# Nanobody mutations against a ModE family transcriptional regulator

Target, a ModE family transcriptional regulator from Faecalibacterium: MKIQEKSKGSVSVLMTQERPGSTARGPQHVMMKLQIYNTSPHFGKGIVSIMMLVRQGSSLRAACAQMGLSYSKAWRLLKSAEADLGIPLLDTQKGGTKRAGSTLTPQGEELLDRYLAFEKEAREAVFAAFEKHFKADDAFQK

Starting nanobody, numbered sequentially like the target: QVQLVESGGGLVQPGRSLRLSCAASGYSIYDLLTAWYRQAPGKQRELVASILWTGSTNYADSVKGRFTISRDNGKNTVYLQMNSLKPEDTAVYYCNVNDRTYWGQGTQVTVSS

All structures and outcomes here come from computation, and none has been measured.

## Design 1

Gain, loss or no change from glycine in place of the binder's Ser56?

Prediction: Gain over the starting baseline. In CDR2, Ser56 lay against target Gln66 and hydrogen-bonded to its backbone. Glycine bonds to Gln66 through its own backbone, and binder Ser50 gains a hydrogen bond there too, perhaps because glycine lets the loop settle. This becomes the baseline.

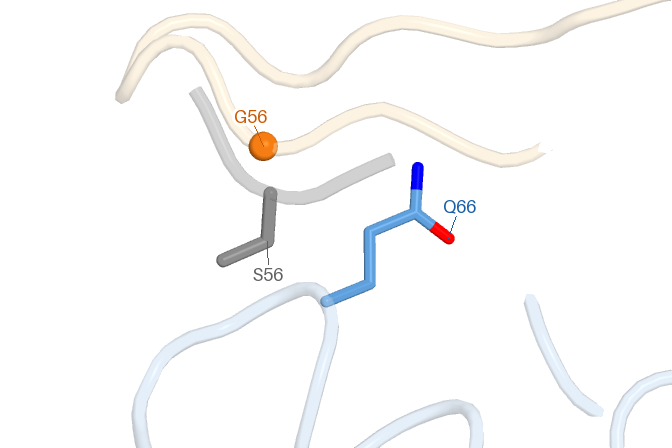
Glycine in place of Ser56 beside target Gln66, with old side chains gray, new ones orange and target residues blue. These views use one predicted model apiece and draw its polar contacts as dashes; only those that persist from model to model count as bonds in the text.

## Design 2

Would tyrosine in place of Leu52 likely compromise the binder's hold?

Prediction: Yes, likely weakening it. Both side chains at this CDR2 position rest on target Gln66 and Met67, but with tyrosine the binder docks differently, suggesting the ring is too bulky. Leucine stays.

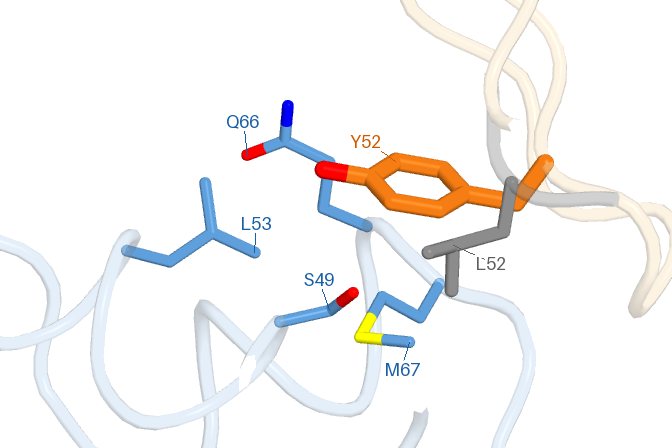
Tyrosine in place of Leu52, with target Ser49, Leu53, Gln66 and Met67.

## Design 3

Which binds more tightly, the baseline or a variant with proline in place of Gly56 and glycine in place of Asp99?

Prediction: The baseline, by far. Proline touches target Gln66 but lacks glycine's backbone hydrogen bond, and Ser50 loses its bond there too. In CDR3, Asp99's salt bridge to target Arg55 and most of its packing disappear. The binder shifts, and either mutation could be responsible.

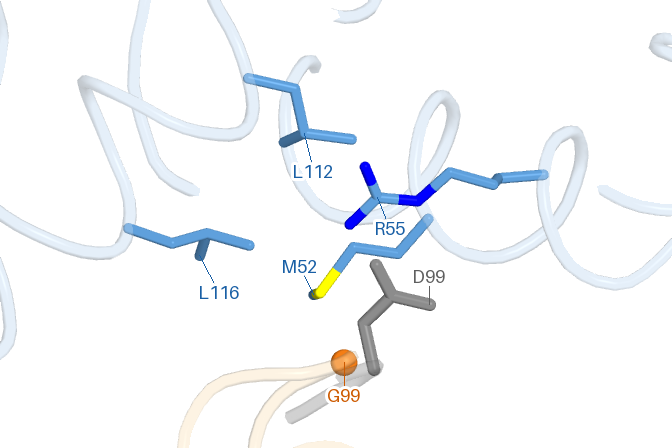
Glycine in place of Asp99, with target Met52, Arg55, Leu112 and Leu116.

## Design 4

Should I expect asparagine in place of Thr54, with glycine in place of Asn58, to boost binding?

Prediction: Yes, a boost is likely. Both original CDR2 residues only grazed the target. Asn54 now hydrogen-bonds to the backbone of target Met67, and binder Leu52 reaches target Leu53, although binder Asp31 loses a salt bridge to target Lys45. The new bond may help, but the mutations are not separated. Both join the baseline.

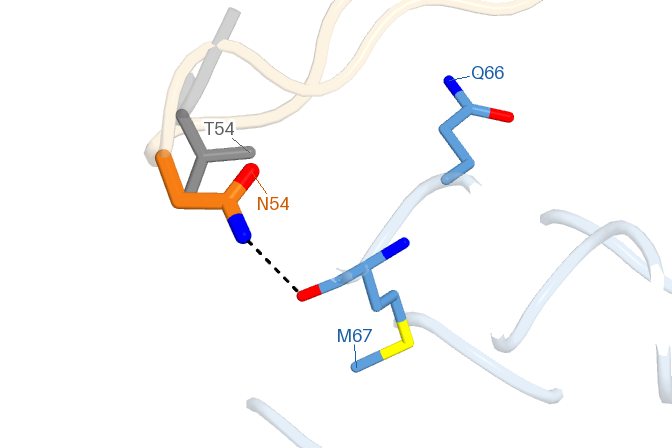
Asparagine in place of Thr54, with target Gln66 and Met67.

## Design 5

Gain, loss or no change from alanine in place of Thr34 and glutamine in place of Asn98?

Prediction: Gain. In CDR3, the longer glutamine keeps asparagine's hydrogen bond to target Glu119 and adds packing against target Met52 and Leu116. Position 34 in CDR1 makes no lasting contact either way, though it could act indirectly. Both mutations carry forward.

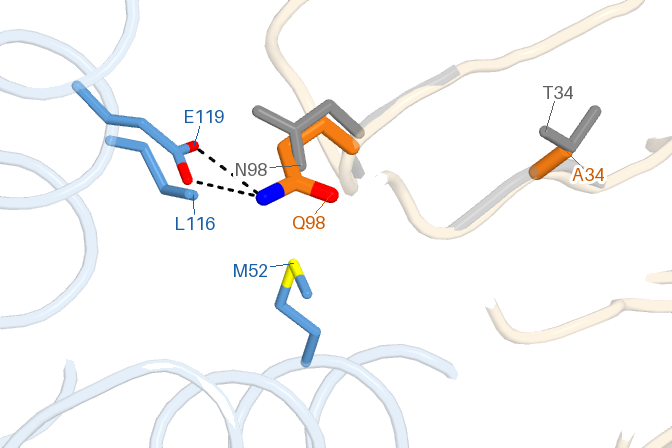
Glutamine in place of Asn98 and alanine in place of Thr34, with target Met52, Leu116 and Glu119.

## Design 6

Is tyrosine in place of Gln98 likely to compromise the hold?

Prediction: Yes, severely. Tyrosine hydrogen-bonds to target Glu119 and the Leu116 backbone and reaches Lys120, but leaves Met52. The binder shifts, and its Asp31 loses a backbone hydrogen bond to target Lys45. The ring seems to fit only at the expense of other contacts, so glutamine remains.

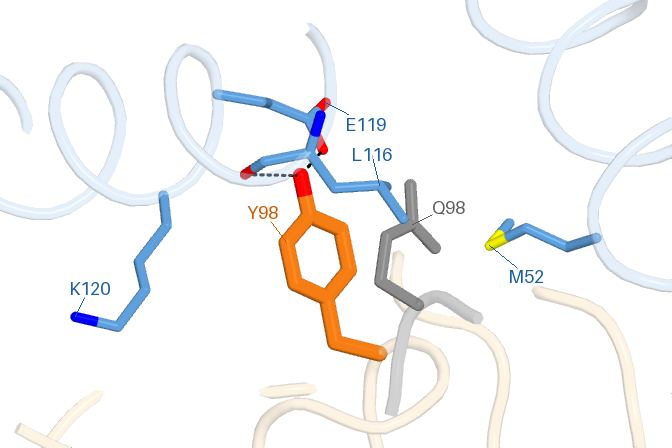
Tyrosine in place of Gln98, with target Met52, Leu116, Glu119 and Lys120.

## Design 7

Compare the baseline with glycine in place of Asp99 alone: which binds more tightly?

Prediction: The baseline does. Aspartate pairs with the target's positive Arg55 and lies against Met52 and Leu116, whereas glycine merely brushes Met52. This isolates Asp99's contribution, which probably combines charge pairing and packing.

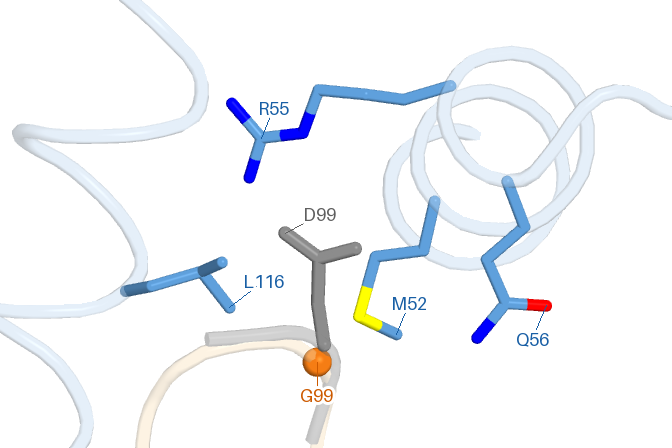
Glycine in place of Asp99, with target Met52, Arg55, Gln56 and Leu116.

## Design 8

Should I expect valine in place of Ser50 to improve binding?

Prediction: No, expect a decline. Valine gains hydrophobic contact with target Leu53 but gives up serine's side-chain and backbone hydrogen bonds to target Gln66. Binder Gly56 loses its bond there too, suggesting that serine supports a shared network. Serine stays.

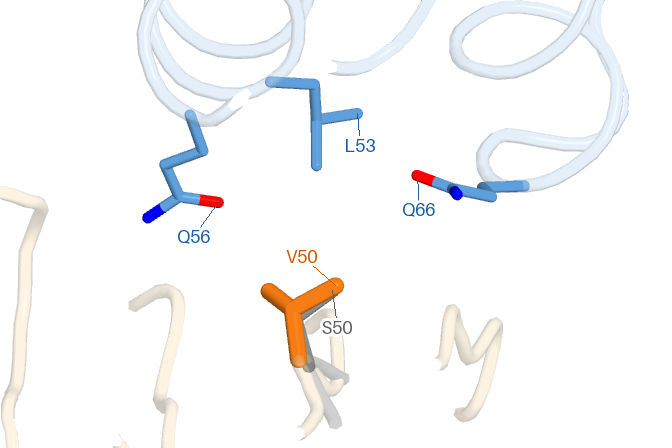
Valine in place of Ser50, with target Leu53, Gln56 and Gln66.

## Design 9

Gain, loss or no change from valine in place of Thr57?

Prediction: Essentially no change. These similarly shaped residues only skim target Gln66 from CDR2, so threonine's hydroxyl apparently adds little. The baseline stands.

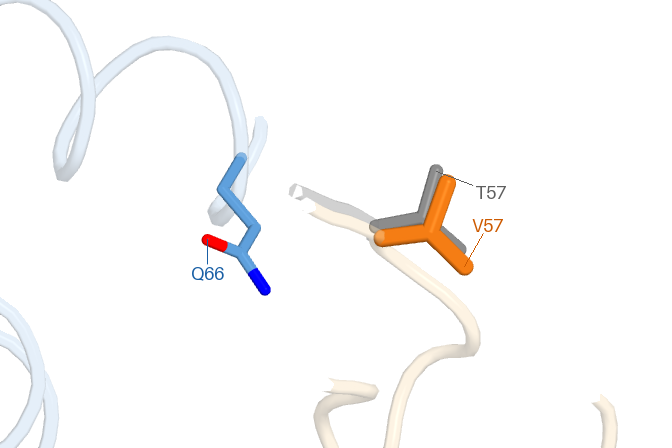
Valine in place of Thr57, with target Gln66.

## Design 10

Would asparagine in place of Leu32, with serine in place of Asp99, compromise the hold?

Prediction: Yes, substantially. Position 32 in CDR1 moves from target Arg123 to Met52. Ser99 hydrogen-bonds to target Arg55 and Met52 but cannot form a salt bridge. The binder shifts, and its Tyr27, Tyr30 and Thr101 leave target Phe127, Met31 and Lys120, respectively. Neither mutation is kept.

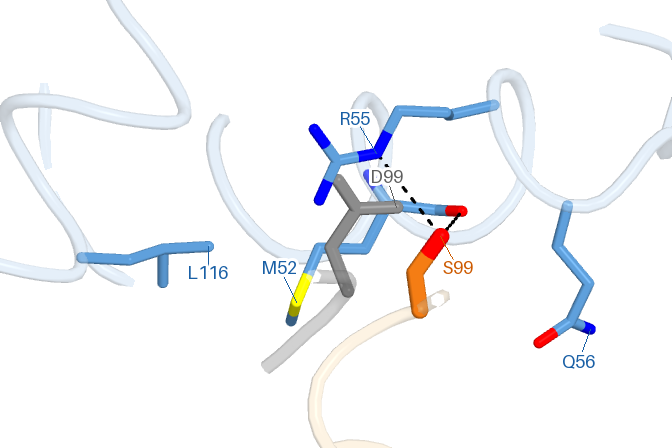
Serine in place of Asp99, with target Met52, Arg55, Gln56 and Leu116.

## Design 11

Which binds more tightly, the baseline or a variant with serine in place of Gly56?

Prediction: The baseline, by a wide margin. Serine regains its original contacts with target Gln66, but binder Asn54 loses its hydrogen bond to the target's Met67 backbone. Glycine may permit a loop shape that neither serine nor proline readily adopts.

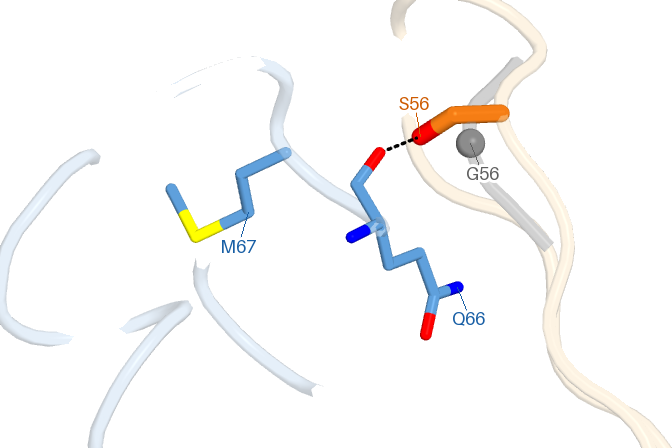
Serine in place of Gly56, with target Gln66 and Met67.

## Design 12

Should I expect a boost from isoleucine in place of both Leu33 and Ser50?

Prediction: No, expect a steep decline. Position 33 in CDR1 trades the target's hydrophobic Met52 and Leu53 for Ser49. Positions 50 and 56 lose their hydrogen bonds to target Gln66, while binder Leu47 and Gln98 leave target Gln56 and Leu116, respectively. Both mutations may contribute, and both are dropped.

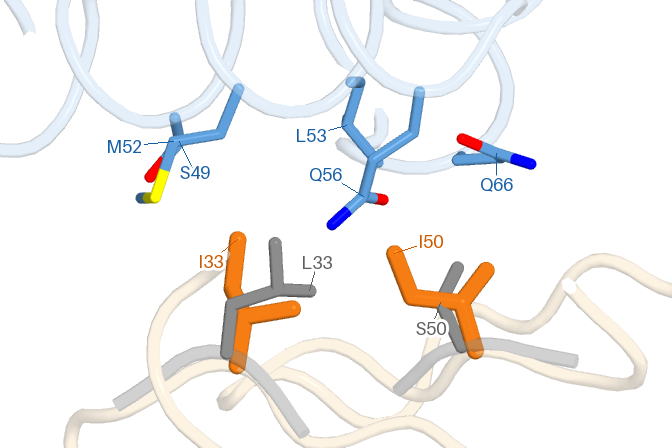
Isoleucine in place of Leu33 and Ser50, with target Ser49, Met52, Leu53, Gln56 and Gln66.

## Design 13

Gain, loss or no change from isoleucine in place of Tyr27 and histidine in place of Gln98?

Prediction: A large loss. In CDR1, tyrosine's ring rests on target Glu124 and Phe127, whereas isoleucine meets Arg123 instead. Histidine retains target Leu116 and the Glu119 hydrogen bond but misses Met52. Either loss of packing could matter, and the baseline stands.

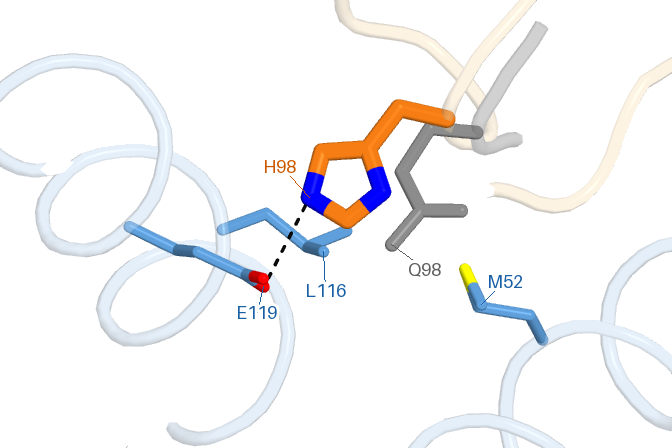
Histidine in place of Gln98, with target Met52, Leu116 and Glu119.

## Design 14

Would proline in place of Ser50, with serine in place of Asn96, likely loosen the hold?

Prediction: Yes, greatly. Proline has neither a hydroxyl nor a backbone NH, and the hydrogen bonds from positions 50 and 56 to target Gln66 vanish. Binder Asp31 also loses its bond to target Lys45, and Asp99 leaves target Leu116. Asn96 in CDR3 only grazed target Gln56, so proline is the likelier cause, though this is not isolated. Neither is kept.

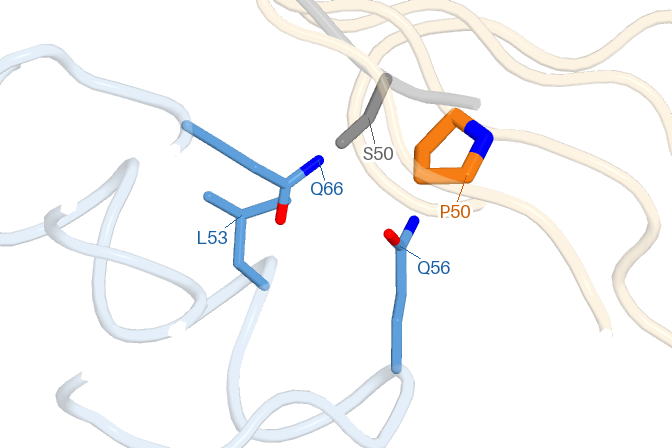
Proline in place of Ser50, with target Leu53, Gln56 and Gln66.

## Design 15

Compare the baseline with asparagine in place of both Gly58 and Gln98: which binds more tightly?

Prediction: The baseline does. Asn98 still bonds to target Glu119 but seems too short to reach Met52 and Leu116, while position 58 remains peripheral. The binder shifts, and its Asp31 and Ser50 lose backbone hydrogen bonds to the target. Either reversal could contribute.

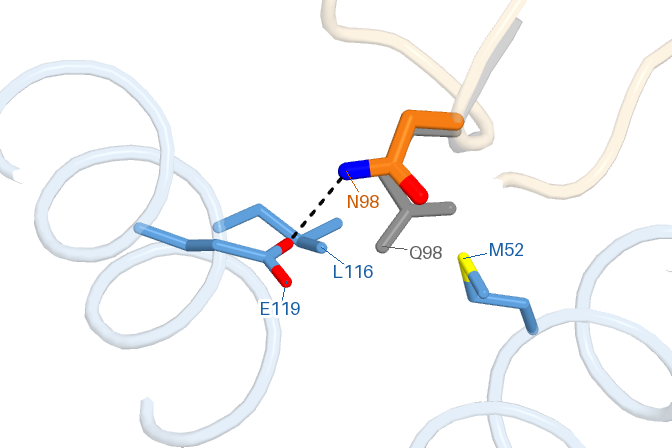
Asparagine in place of Gln98, with target Met52, Leu116 and Glu119.

## Design 16

Should I expect proline in place of Leu32, with aspartate in place of Gln98, to boost binding?

Prediction: No, expect a sharp drop. Asp98 loses glutamine's packing and hydrogen bond, and sets a negative charge beside the target's negative Glu119. Pro32 leaves target Arg123 for Met52, while binder Tyr27 loses target Phe127 and Asp31 loses its Lys45 bond. Repulsion and a disturbed CDR1 are both plausible causes. The baseline stays.

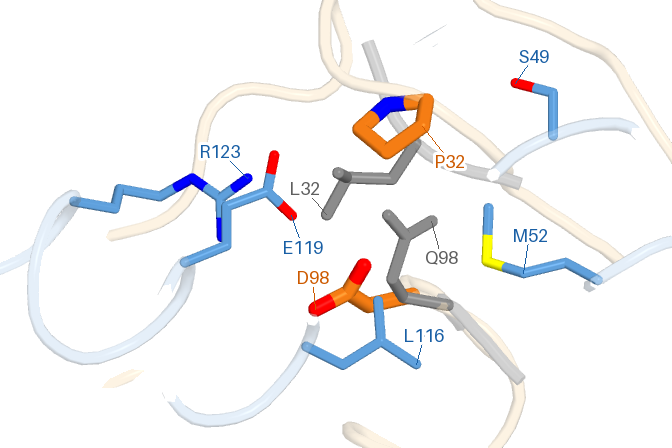
Aspartate in place of Gln98 and proline in place of Leu32, with target Ser49, Met52, Leu116, Glu119 and Arg123.

## What this target wants from a binder

Design 5 is the best overall, carrying Ala34, Asn54, Gly56, Gly58 and Gln98. It has a confidently modelled interface and is predicted to bind far better than the start.

Final sequence: QVQLVESGGGLVQPGRSLRLSCAASGYSIYDLLAAWYRQAPGKQRELVASILWNGGTGYADSVKGRFTISRDNGKNTVYLQMNSLKPEDTAVYYCNVQDRTYWGQGTQVTVSS

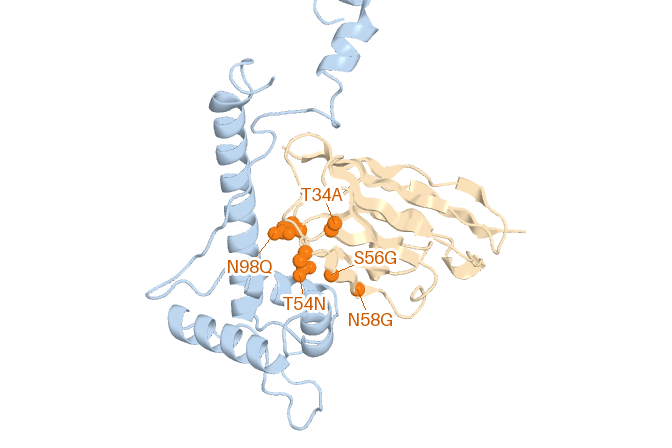
The final complex, with the target pale blue, the binder pale orange and side chains that differ from the start as orange spheres.

In CDR2, the predictions favor a small hydrogen-bonding serine at 50 and glycine at 56, both engaging target Gln66. Leucine at 52 covers target Leu53 and Met67, and asparagine at 54 reaches the Met67 backbone. Position 57 tolerates valine.

In CDR3, they favor a long, neutral, polar glutamine at 98, bonding to target Glu119 while touching Met52 and Leu116, and a negative aspartate at 99 facing target Arg55. In CDR1, they favor keeping aromatic Tyr27 against target Phe127, Leu32 against Arg123 and Leu33 against Met52 and Leu53, although these were changed only alongside other positions.

The predictions argue against rings at 52 or 98, shorter or acidic residues at 98, hydrophobic residues at 50, a side chain at 56 and removing the charge at 99. A new local contact is expected to help little when it costs contacts elsewhere.